The target is serine acetyltransferase from Flavobacteriaceae.

Target sequence: MKKLKKLVLSDLKRYGYENNFFNAYFKIPGFRFSLYLRITQSLKSNKILYNLCKIMLRQMSYKYGIDIYPTTRIGKGFYIGHFGGIVVNGNTSIGNNVNISQGVTIGRISNGKNQGVPVIGDLVWLGASSVIVGGITIGSGSVIGPGSYVNFDVPENCLVMGNPGKIIKTGYINGMNNNICV

Starting minibinder: SFEDALEEIAKYMPNLDIMSDEELEKLIKKAKKKVGPEDKEMFYMVLGFFRMLRQMMKKMRKAKQ

Predicted structure:
């Protein structure tokens, strides 16, 4: 319970709704889902309640089309831009101040060179309908462009575009500076 | 504090579905005294989640009968 307030306020800040909790809750489905996810994670030490909360979170996942398991490690300031078509493997690690757009898949590769699940750095922007798969790292500050397919390591501060994905800029300054949590 | 208020309610979480509406409201009133004005909105939204959980627990108990 000690982390819950801090994490929820950090998420709220990303939407520009500091001190406006009720409006964020009722107007922003991504924030509402993140709130339920954070509450569920805060109850992990109580197996009975945690399992009941997971069932309820599944109902919310069906409602919003946001499938993020409570096992997922998610840093402060998580921003879900739009709901629908979001699927995140439960072994994923997501850093601070990450934007995830609608239609994003973060998936596992079961065999081969890039076997595993992704690690997402801080200040990463995951563009709409992008697919990030395998035991790869998405470096902090990088932008994965809409519709991109990424199955390789991406350094810090890169722009990735395309299917298959390609790094098209390095030293890239992304525009995701609004409402960042320190 | 907000955390103290939630922990007060959490003590009774295993019996949340068995607790009467009156007992629950007394517990919430007691816990609310620990919440500063700046945290009341968040406290009510987290309580909303717990109320939904309580209703689900009641449905599951009823379905086993």
């Amino acid at each position: 319970m000690k982390k819950l307030k801090k994490l929820v306020l950090s998420d709220l800040k990303r939407y520009g709704y500091e001190n406006n909790f009720f409006n964020a809750y009722f107007k922003i489905p991504g924030f509402r889902f993140s709130l339920y996810l954070r509450i569920t994670q805060s109850l992990k030490s109580n197996k009975i309640l945690y399992n009941l909360c997971k069932i309820m979170l599944r109902q919310m996942s069906y409602k919003y089309g946001i499938d993020i398991y409570p096992t997922t490690r998610i840093g402060k300031g998580f921003y879900i831009g739009h709901f629908g078509g979001i699927v995140v493997n439960g072994n994923t690690s997501i850093g601070n101040n990450v934007n995830i757009s609608q239609g994003v898949t973060i998936g596992r590769i079961s065999n081969g060179k890039n076997q595993g699940v992704p690690v997402i750095g801080d200040l990463v922007w995951l563009g709409a309908s992008s697919v990030i798969v395998g035991g790869i790292t998405i470096g902090s500050g990088s932008v994965i462009g809409p519709g991109s397919y990424v199955n390789f390591d991406v350094p810090e501060n890169c722009l990735v575009m395309g299917n298959p994905g390609k790094i098209i800029k390095t030293g890239y300054i992304n525009g995701m500076n609004n409402n960042i949590c320190v | 504090s907000f955390e103290d208020a939630l922990e007060e309610i959490a003590k009774y979480m295993p019996n949340l579905d068995i607790m009467s509406d009156e007992e629950l409201e007394k517990l919430i009133k007691k816990a609310k005294k620990k919440v500063g004005p700046e945290d009341k909105e968040m406290f009510y939204m987290v309580l909303g989640f717990f109320r939904m959980l309580r209703q689900m627990m009641k449905k599951m108990r009823k379905a086993k009968q």

All structures here are computed, and every statement about binding is a prediction drawn from a modelled interface, not a measurement.

## Mutant 1: E41Q/M52Q

Both edits fall in binder helix 3. E41 lies against target F21 and F22 and hydrogen-bonds to their backbone, while M52 touches target Y36 and M56.

Predicted binding is essentially unchanged, and the starting sequence remains the best design so far. Q41 keeps the glutamate's contacts, suggesting that these hydrogen bonds need no negative charge. Q52 still meets target M56 and now hydrogen-bonds to target Y36, with no evident net gain.

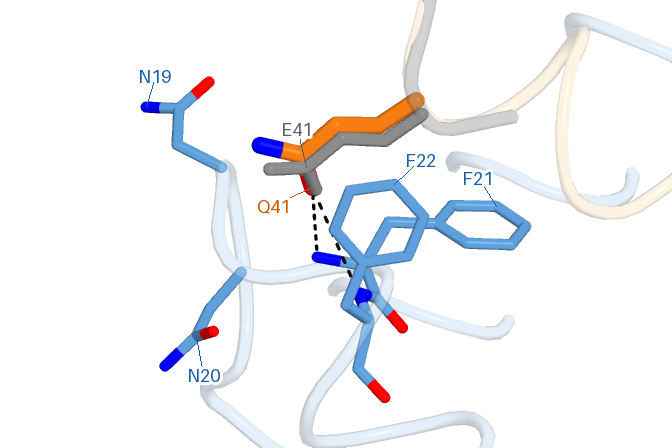
E41Q beside target N19, N20, F21 and F22, with the old side chain in gray, the new one in orange and target residues in blue. The close-ups each come from a single predicted structure, whose polar contacts are dashed; some don't hold up in repeat predictions, and the text doesn't count them.

## Mutant 2: Y44D/M56L/M60I

In helix 3, Y44 rests on target F22. Farther along, binder M56 covers target L52, I55 and M56, and M60 reaches target L52.

The modelled interaction stays about as strong, and the edits are not kept. L56 preserves the methionine's contacts, but D44 has no lasting partner and I60 only grazes target L52. The contacts thinned at 44 and 60 therefore seem secondary.

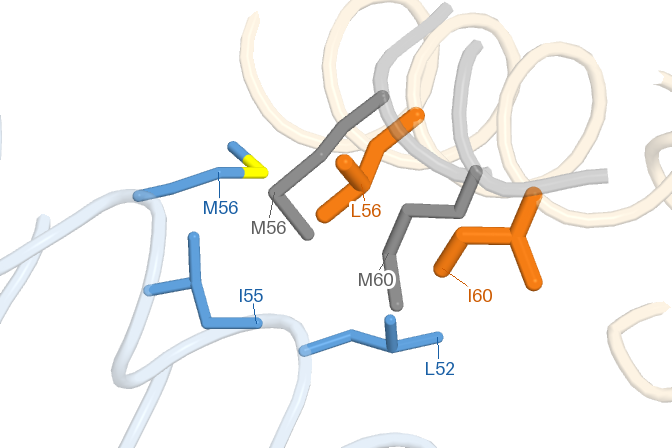
M56L and M60I with target L52, I55 and M56.

## Mutant 3: M13I

M13, in binder helix 1, leans on target L49. The edit is predicted to weaken binding and is dropped.

I13 touches the same leucine, so the contacts do not explain the loss. Isoleucine branches close to the backbone and may fit these surroundings less easily than flexible methionine.

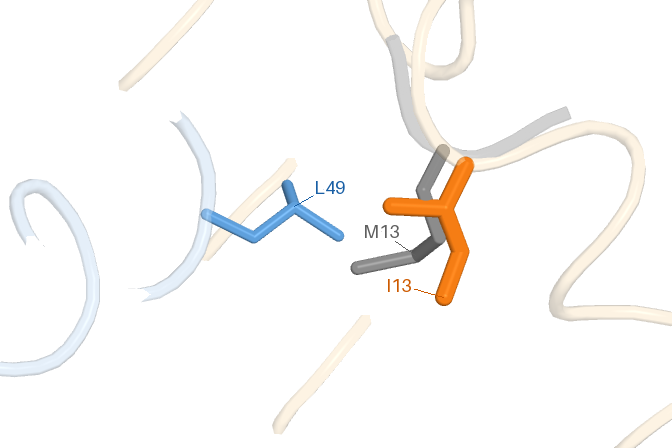
M13I next to target L49.

## Mutant 4: M56Q

Binder M56 lies across the nonpolar side chains of target L52, I55 and M56. With glutamine here, the modelled interaction gets weaker, and the starting design stands.

Q56 leaves that patch and merely brushes target Q59. Since leucine held these contacts in mutant 2, the position probably needs a hydrophobic side chain more than methionine in particular.

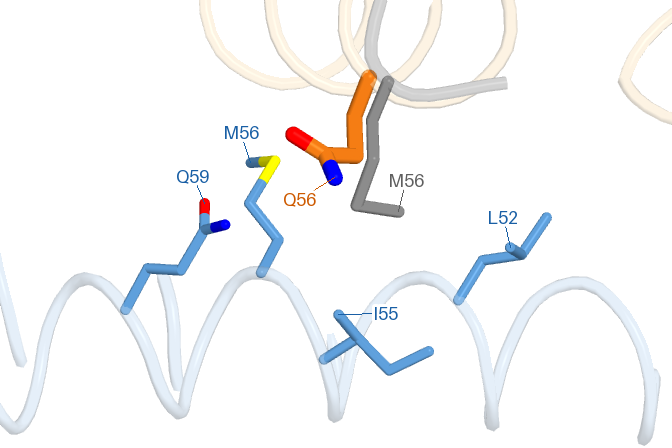
M56Q with target L52, I55, M56 and Q59.

## Mutant 5: E3Y/L53I

E3, early in helix 1, touches target K2. L53, in helix 3, sits against target L52, C53 and M56.

The pair is predicted to destabilize the complex severely and is discarded. No reliable binding pose emerges, so new contacts cannot be read. Losing an acid near the target's lysines or changing the branching at 53 could each be responsible.

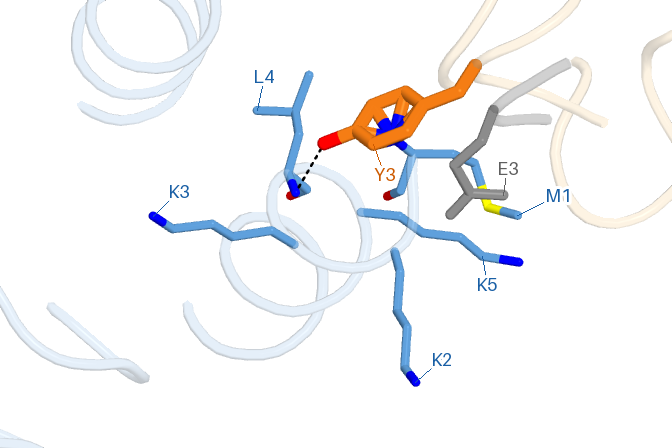
E3Y with target M1, K2, K3, L4 and K5.

## Mutant 6: E41Q/F49Q

E41 binds the backbone of target F21 and F22. The ring of F49, midway along helix 3, contacts target Y36, I39, C53 and M56.

The modelled interaction gets much weaker, the binder's placement becomes uncertain, and the mutant is set aside. E41Q was tolerated in mutant 1, which makes F49Q the likelier cause. A polar amide would be a poor substitute for a phenyl ring on this largely hydrophobic surface.

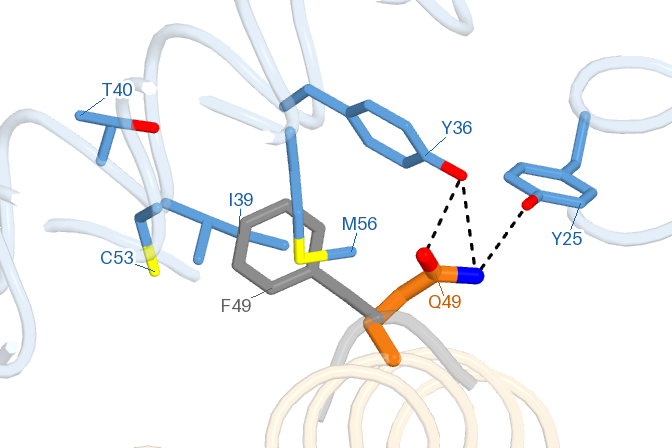
F49Q among target Y25, Y36, I39, T40, C53 and M56.

## Mutant 7: E7Y

E7, in helix 1, makes only glancing contact with target M1. Tyrosine here is predicted to destabilize the complex, so the glutamate stays.

Y7 finds no consistent partner on the target. So small a change in contacts explains little, though an acid may suit the target's lysine-rich N-terminal stretch better than a neutral ring.

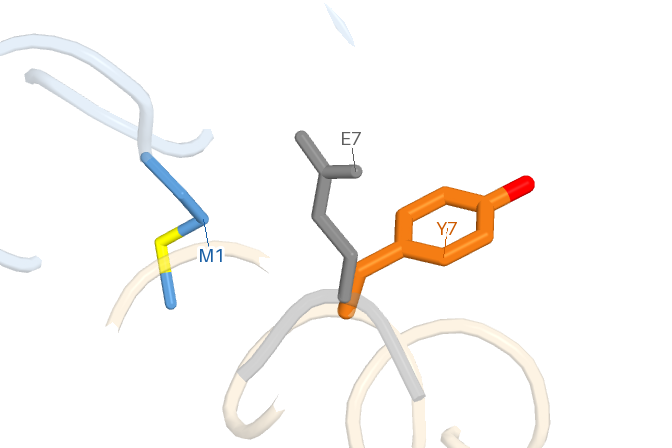
E7Y near target M1.

## Mutant 8: E3D

Binder E3 rests against target K2, and aspartate shortens it by one methylene while keeping its charge. The edit is predicted to weaken binding and is not retained.

D3 loses target K2 and only skims target K3 and K5. Charge alone appears insufficient here, and the reach of glutamate probably matters too.

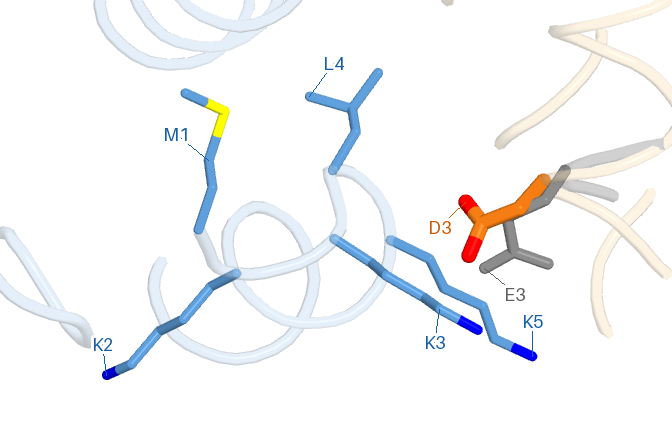
E3D alongside target M1, K2, K3, L4 and K5.

## Mutant 9: F2L/L47V

F2, at the start of helix 1, lies against target K5. L47, in helix 3, has no persistent contact with the target.

Together the edits are predicted to stabilize the complex, and this becomes the best design so far. L2 still touches target K5, and V47 stays off the interface. Binder E7 gains a hydrogen bond to the backbone of target M1. The smaller side chains may let helix 1 settle differently, but neither edit can be credited separately.

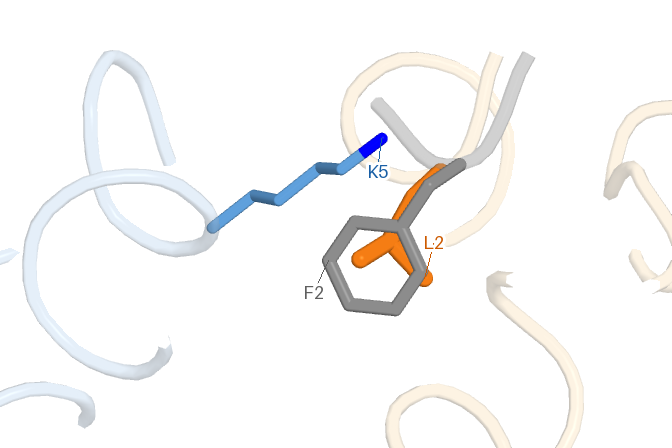
F2L against target K5.

## Mutant 10: L2K/P14V/M60G

In the design carrying F2L/L47V, L2 touches target K5 and M60 touches target L52. P14, in the loop after helix 1, has no regular partner.

Predicted binding weakens sharply, with no dependable pose, and the edits are dropped. Lysine at 2 would put a positive charge beside target K5, while glycine at 60 removes a side chain and tends to loosen a helix. Their effects cannot be separated from that of P14V.

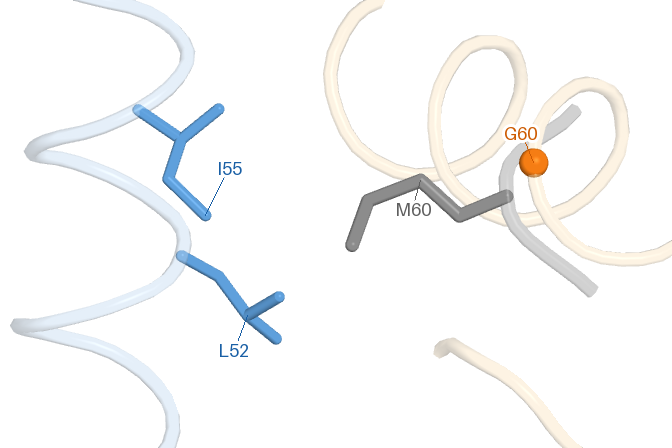
M60G near target L52 and I55, with the mutant overlaid on the earlier design's pose.

## Mutant 11: E3K/L6Y

In helix 1 of the best design so far, E3 lightly touches target M1 and K5, and L6 sits against target M1.

These edits are predicted to destabilize the complex greatly and are not kept. The model gives no trustworthy arrangement of the two chains. Reversing the charge at 3 could repel the target's lysines, and tyrosine may be too bulky at 6.

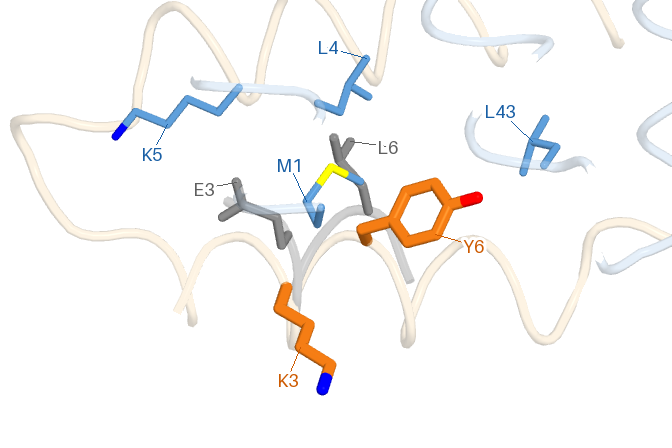
L6Y and E3K with target M1, L4, K5 and L43.

## Mutant 12: E3L/F49Y

E3 again starts in light contact with target M1 and K5, while F49 engages target Y36, I39, C53 and M56.

The modelled interaction becomes far weaker and the pose is unresolved, so both edits are discarded. Tyrosine keeps the ring at 49 but adds a hydroxyl that may be costly to bury. Leucine also removes the acid at 3, so the hydroxyl cannot be singled out.

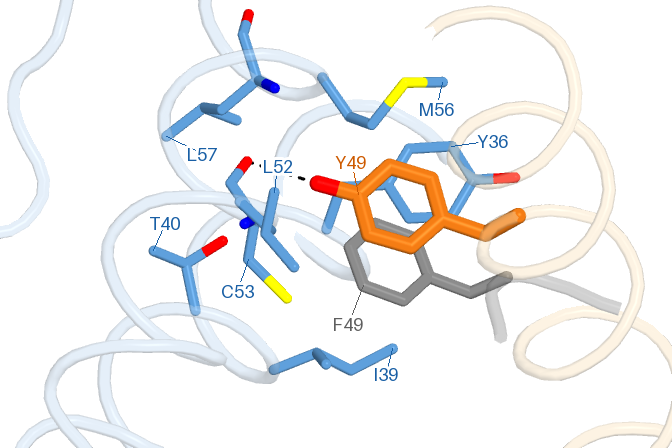
F49Y among target Y36, I39, T40, L52, C53, M56 and L57.

## Mutant 13: M45A

M45, in helix 3, now touches the rings of target F22 and Y25. Trimming it to alanine is predicted to strengthen binding, and M45A joins F2L/L47V in the best design so far.

A45 contacts target F21 and Y25. Binder E41 gains a hydrogen bond to the backbone of target F22, and binder F50 picks up target M1, both interactions that the starting design had. Alanine favors helices, and its small size probably lets helix 3 seat more comfortably against the aromatic residues.

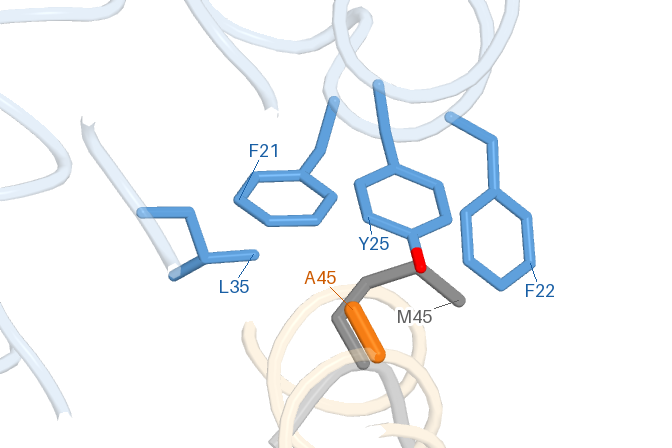
M45A with target F21, F22, Y25 and L35.

## Mutant 14: M13I/P14L/M57W

M13 touches target L49, and the neighboring loop residue P14 makes no sustained contact. M57, late in helix 3, meets target L52.

The modelled interaction gets stronger, and all three edits enter the best design so far. I13 stays on target L49, L14 reaches target I48, L49 and L52, and W57 covers target I48 and L52. Binder M52 loses its contact with target M56.

Wider coverage of this hydrophobic patch is the likely source of the gain. M13I alone was unfavorable in mutant 3, so it may be a passenger here or fit better beside its new neighbors.

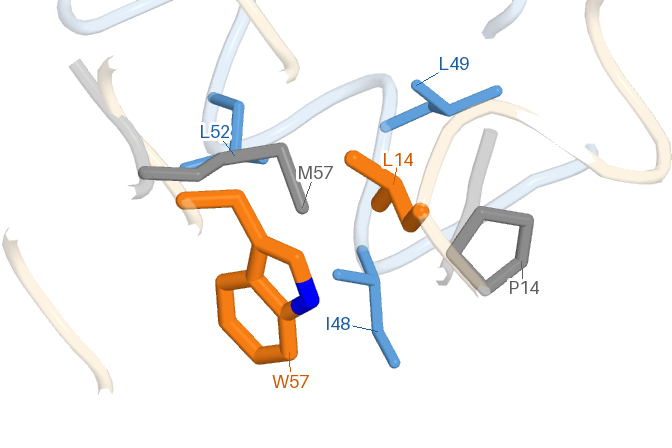
P14L and M57W with target I48, L49 and L52.

## Mutant 15: M42F/L53K

In helix 3, M42 nestles among target K5, V8, L9 and F21, and L53 contacts target L52, C53 and M56.

A large loss of stability is predicted for the complex, no credible pose is found, and neither edit is adopted. A rigid ring may not fit where methionine can bend, and lysine would bring a charge onto a nonpolar patch. Either could account for the result.

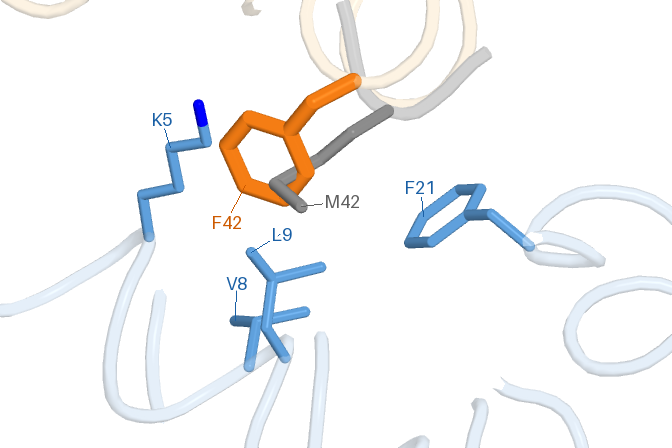
M42F among target K5, V8, L9 and F21.

## Mutant 16: D39E

D39, early in helix 3, lies against target K5 and forms a salt bridge with it. Lengthening it to glutamate leaves predicted binding about the same, and D39 is retained.

E39 makes the same contact and salt bridge. The flexible lysine can presumably accommodate an acid of either length.

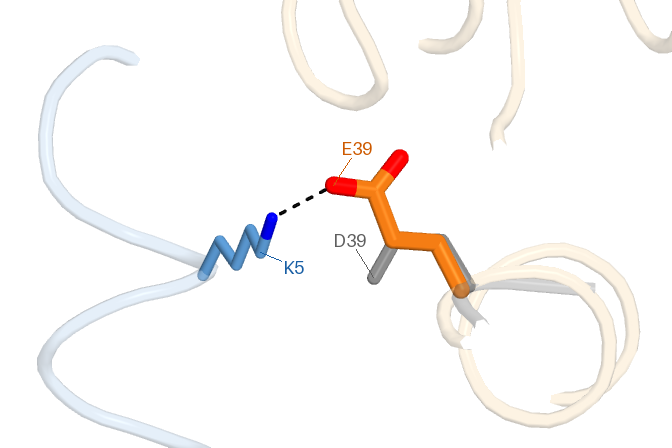
D39E beside target K5.

## Mutant 17: E3K/L14K/M56A

By this stage E3 touches target M1 and K2 and hydrogen-bonds to the backbone of target K5. L14 covers target I48, L49 and L52, and binder M56 covers target L52, I55 and M56.

The combination is predicted to weaken binding drastically and is dropped. Without a reliable pose, the causes can only be inferred. Lysine at 3 would face like charges, lysine at 14 would face hydrophobic residues, and alanine at 56 is probably too short to reach its patch.

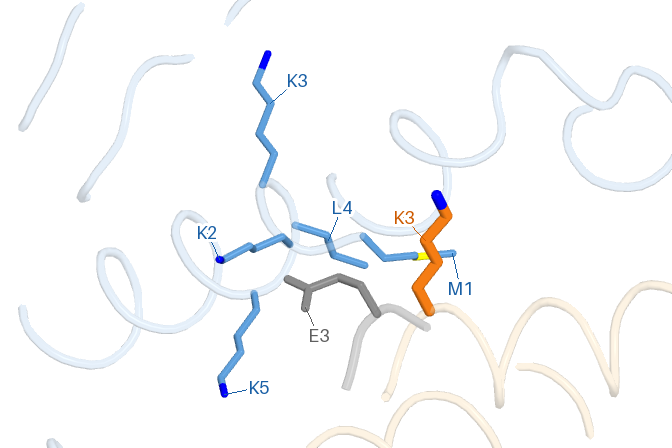
E3K with target M1, K2, K3, L4 and K5.

## Mutant 18: L6Y/E41L

L6 rests on target M1. E41 lies against target F21 and F22 and hydrogen-bonds to the backbone of the latter.

The modelled interaction gets much weaker, and the edits are not kept. Y6 touches target M1 and L4, while L41 loses the hydrogen bond and only grazes the two phenylalanines. Binder M52 regains target M56, but E7 loses its hydrogen bond to target M1, F50 parts from that residue, and Y44 leaves target F22.

Leucine's side chain cannot hydrogen-bond as glutamate and glutamine do, and the larger residue at 6 may displace target M1. Both edits could contribute.

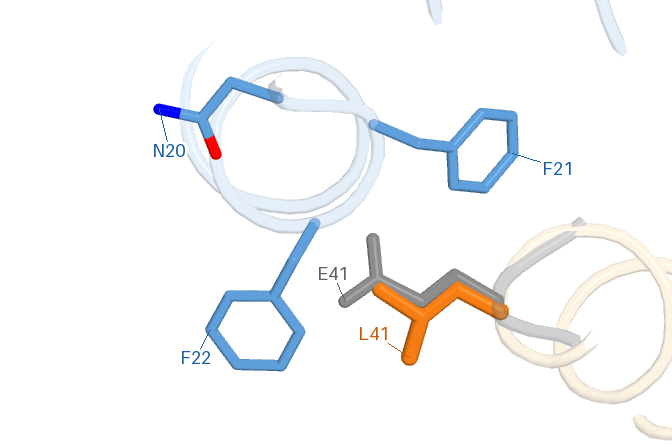
E41L with target N20, F21 and F22.

## The final design and what the target favors

The best design overall is mutant 14, which carries F2L/M13I/P14L/M45A/L47V/M57W. It is predicted to bind much more strongly than the starting design, and its interface is modelled with confidence.

Final sequence: SLEDALEEIAKYILNLDIMSDEELEKLIKKAKKKVGPEDKEMFYAVVGFFRMLRQMWKKMRKAKQ

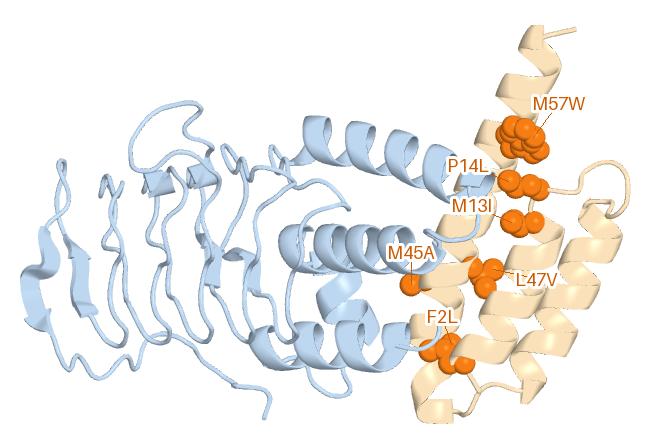
The whole final complex, with the target in pale blue, the binder in pale orange and side chains that differ from the start as orange spheres.

The predictions favor a hydrophobic face on binder helix 3, with M42 against target V8, L9 and F21, F49 against target Y36 and I39, and L53 and M56 around target L52 and M56. Position 56 appears to accept leucine but not glutamine. Every mutant altering 42, 49 or 53 fares much worse in the models, though always with another edit present. Position 45 does better with a small side chain, and the design with L14 and W57 extends the nonpolar contact onto target I48.

Around this face, the predictions favor an acid at binder position 39 for target K5, a hydrogen-bonding glutamate or glutamine at 41, and glutamates at 3 and 7 near the target's N-terminus. They argue against shortening E3 or replacing E7 with tyrosine. Less certainly, because the edits came in combinations, they also disfavor lysine at 2 or 3, tyrosine at 6, and charge on the hydrophobic contacts at 14 and 53.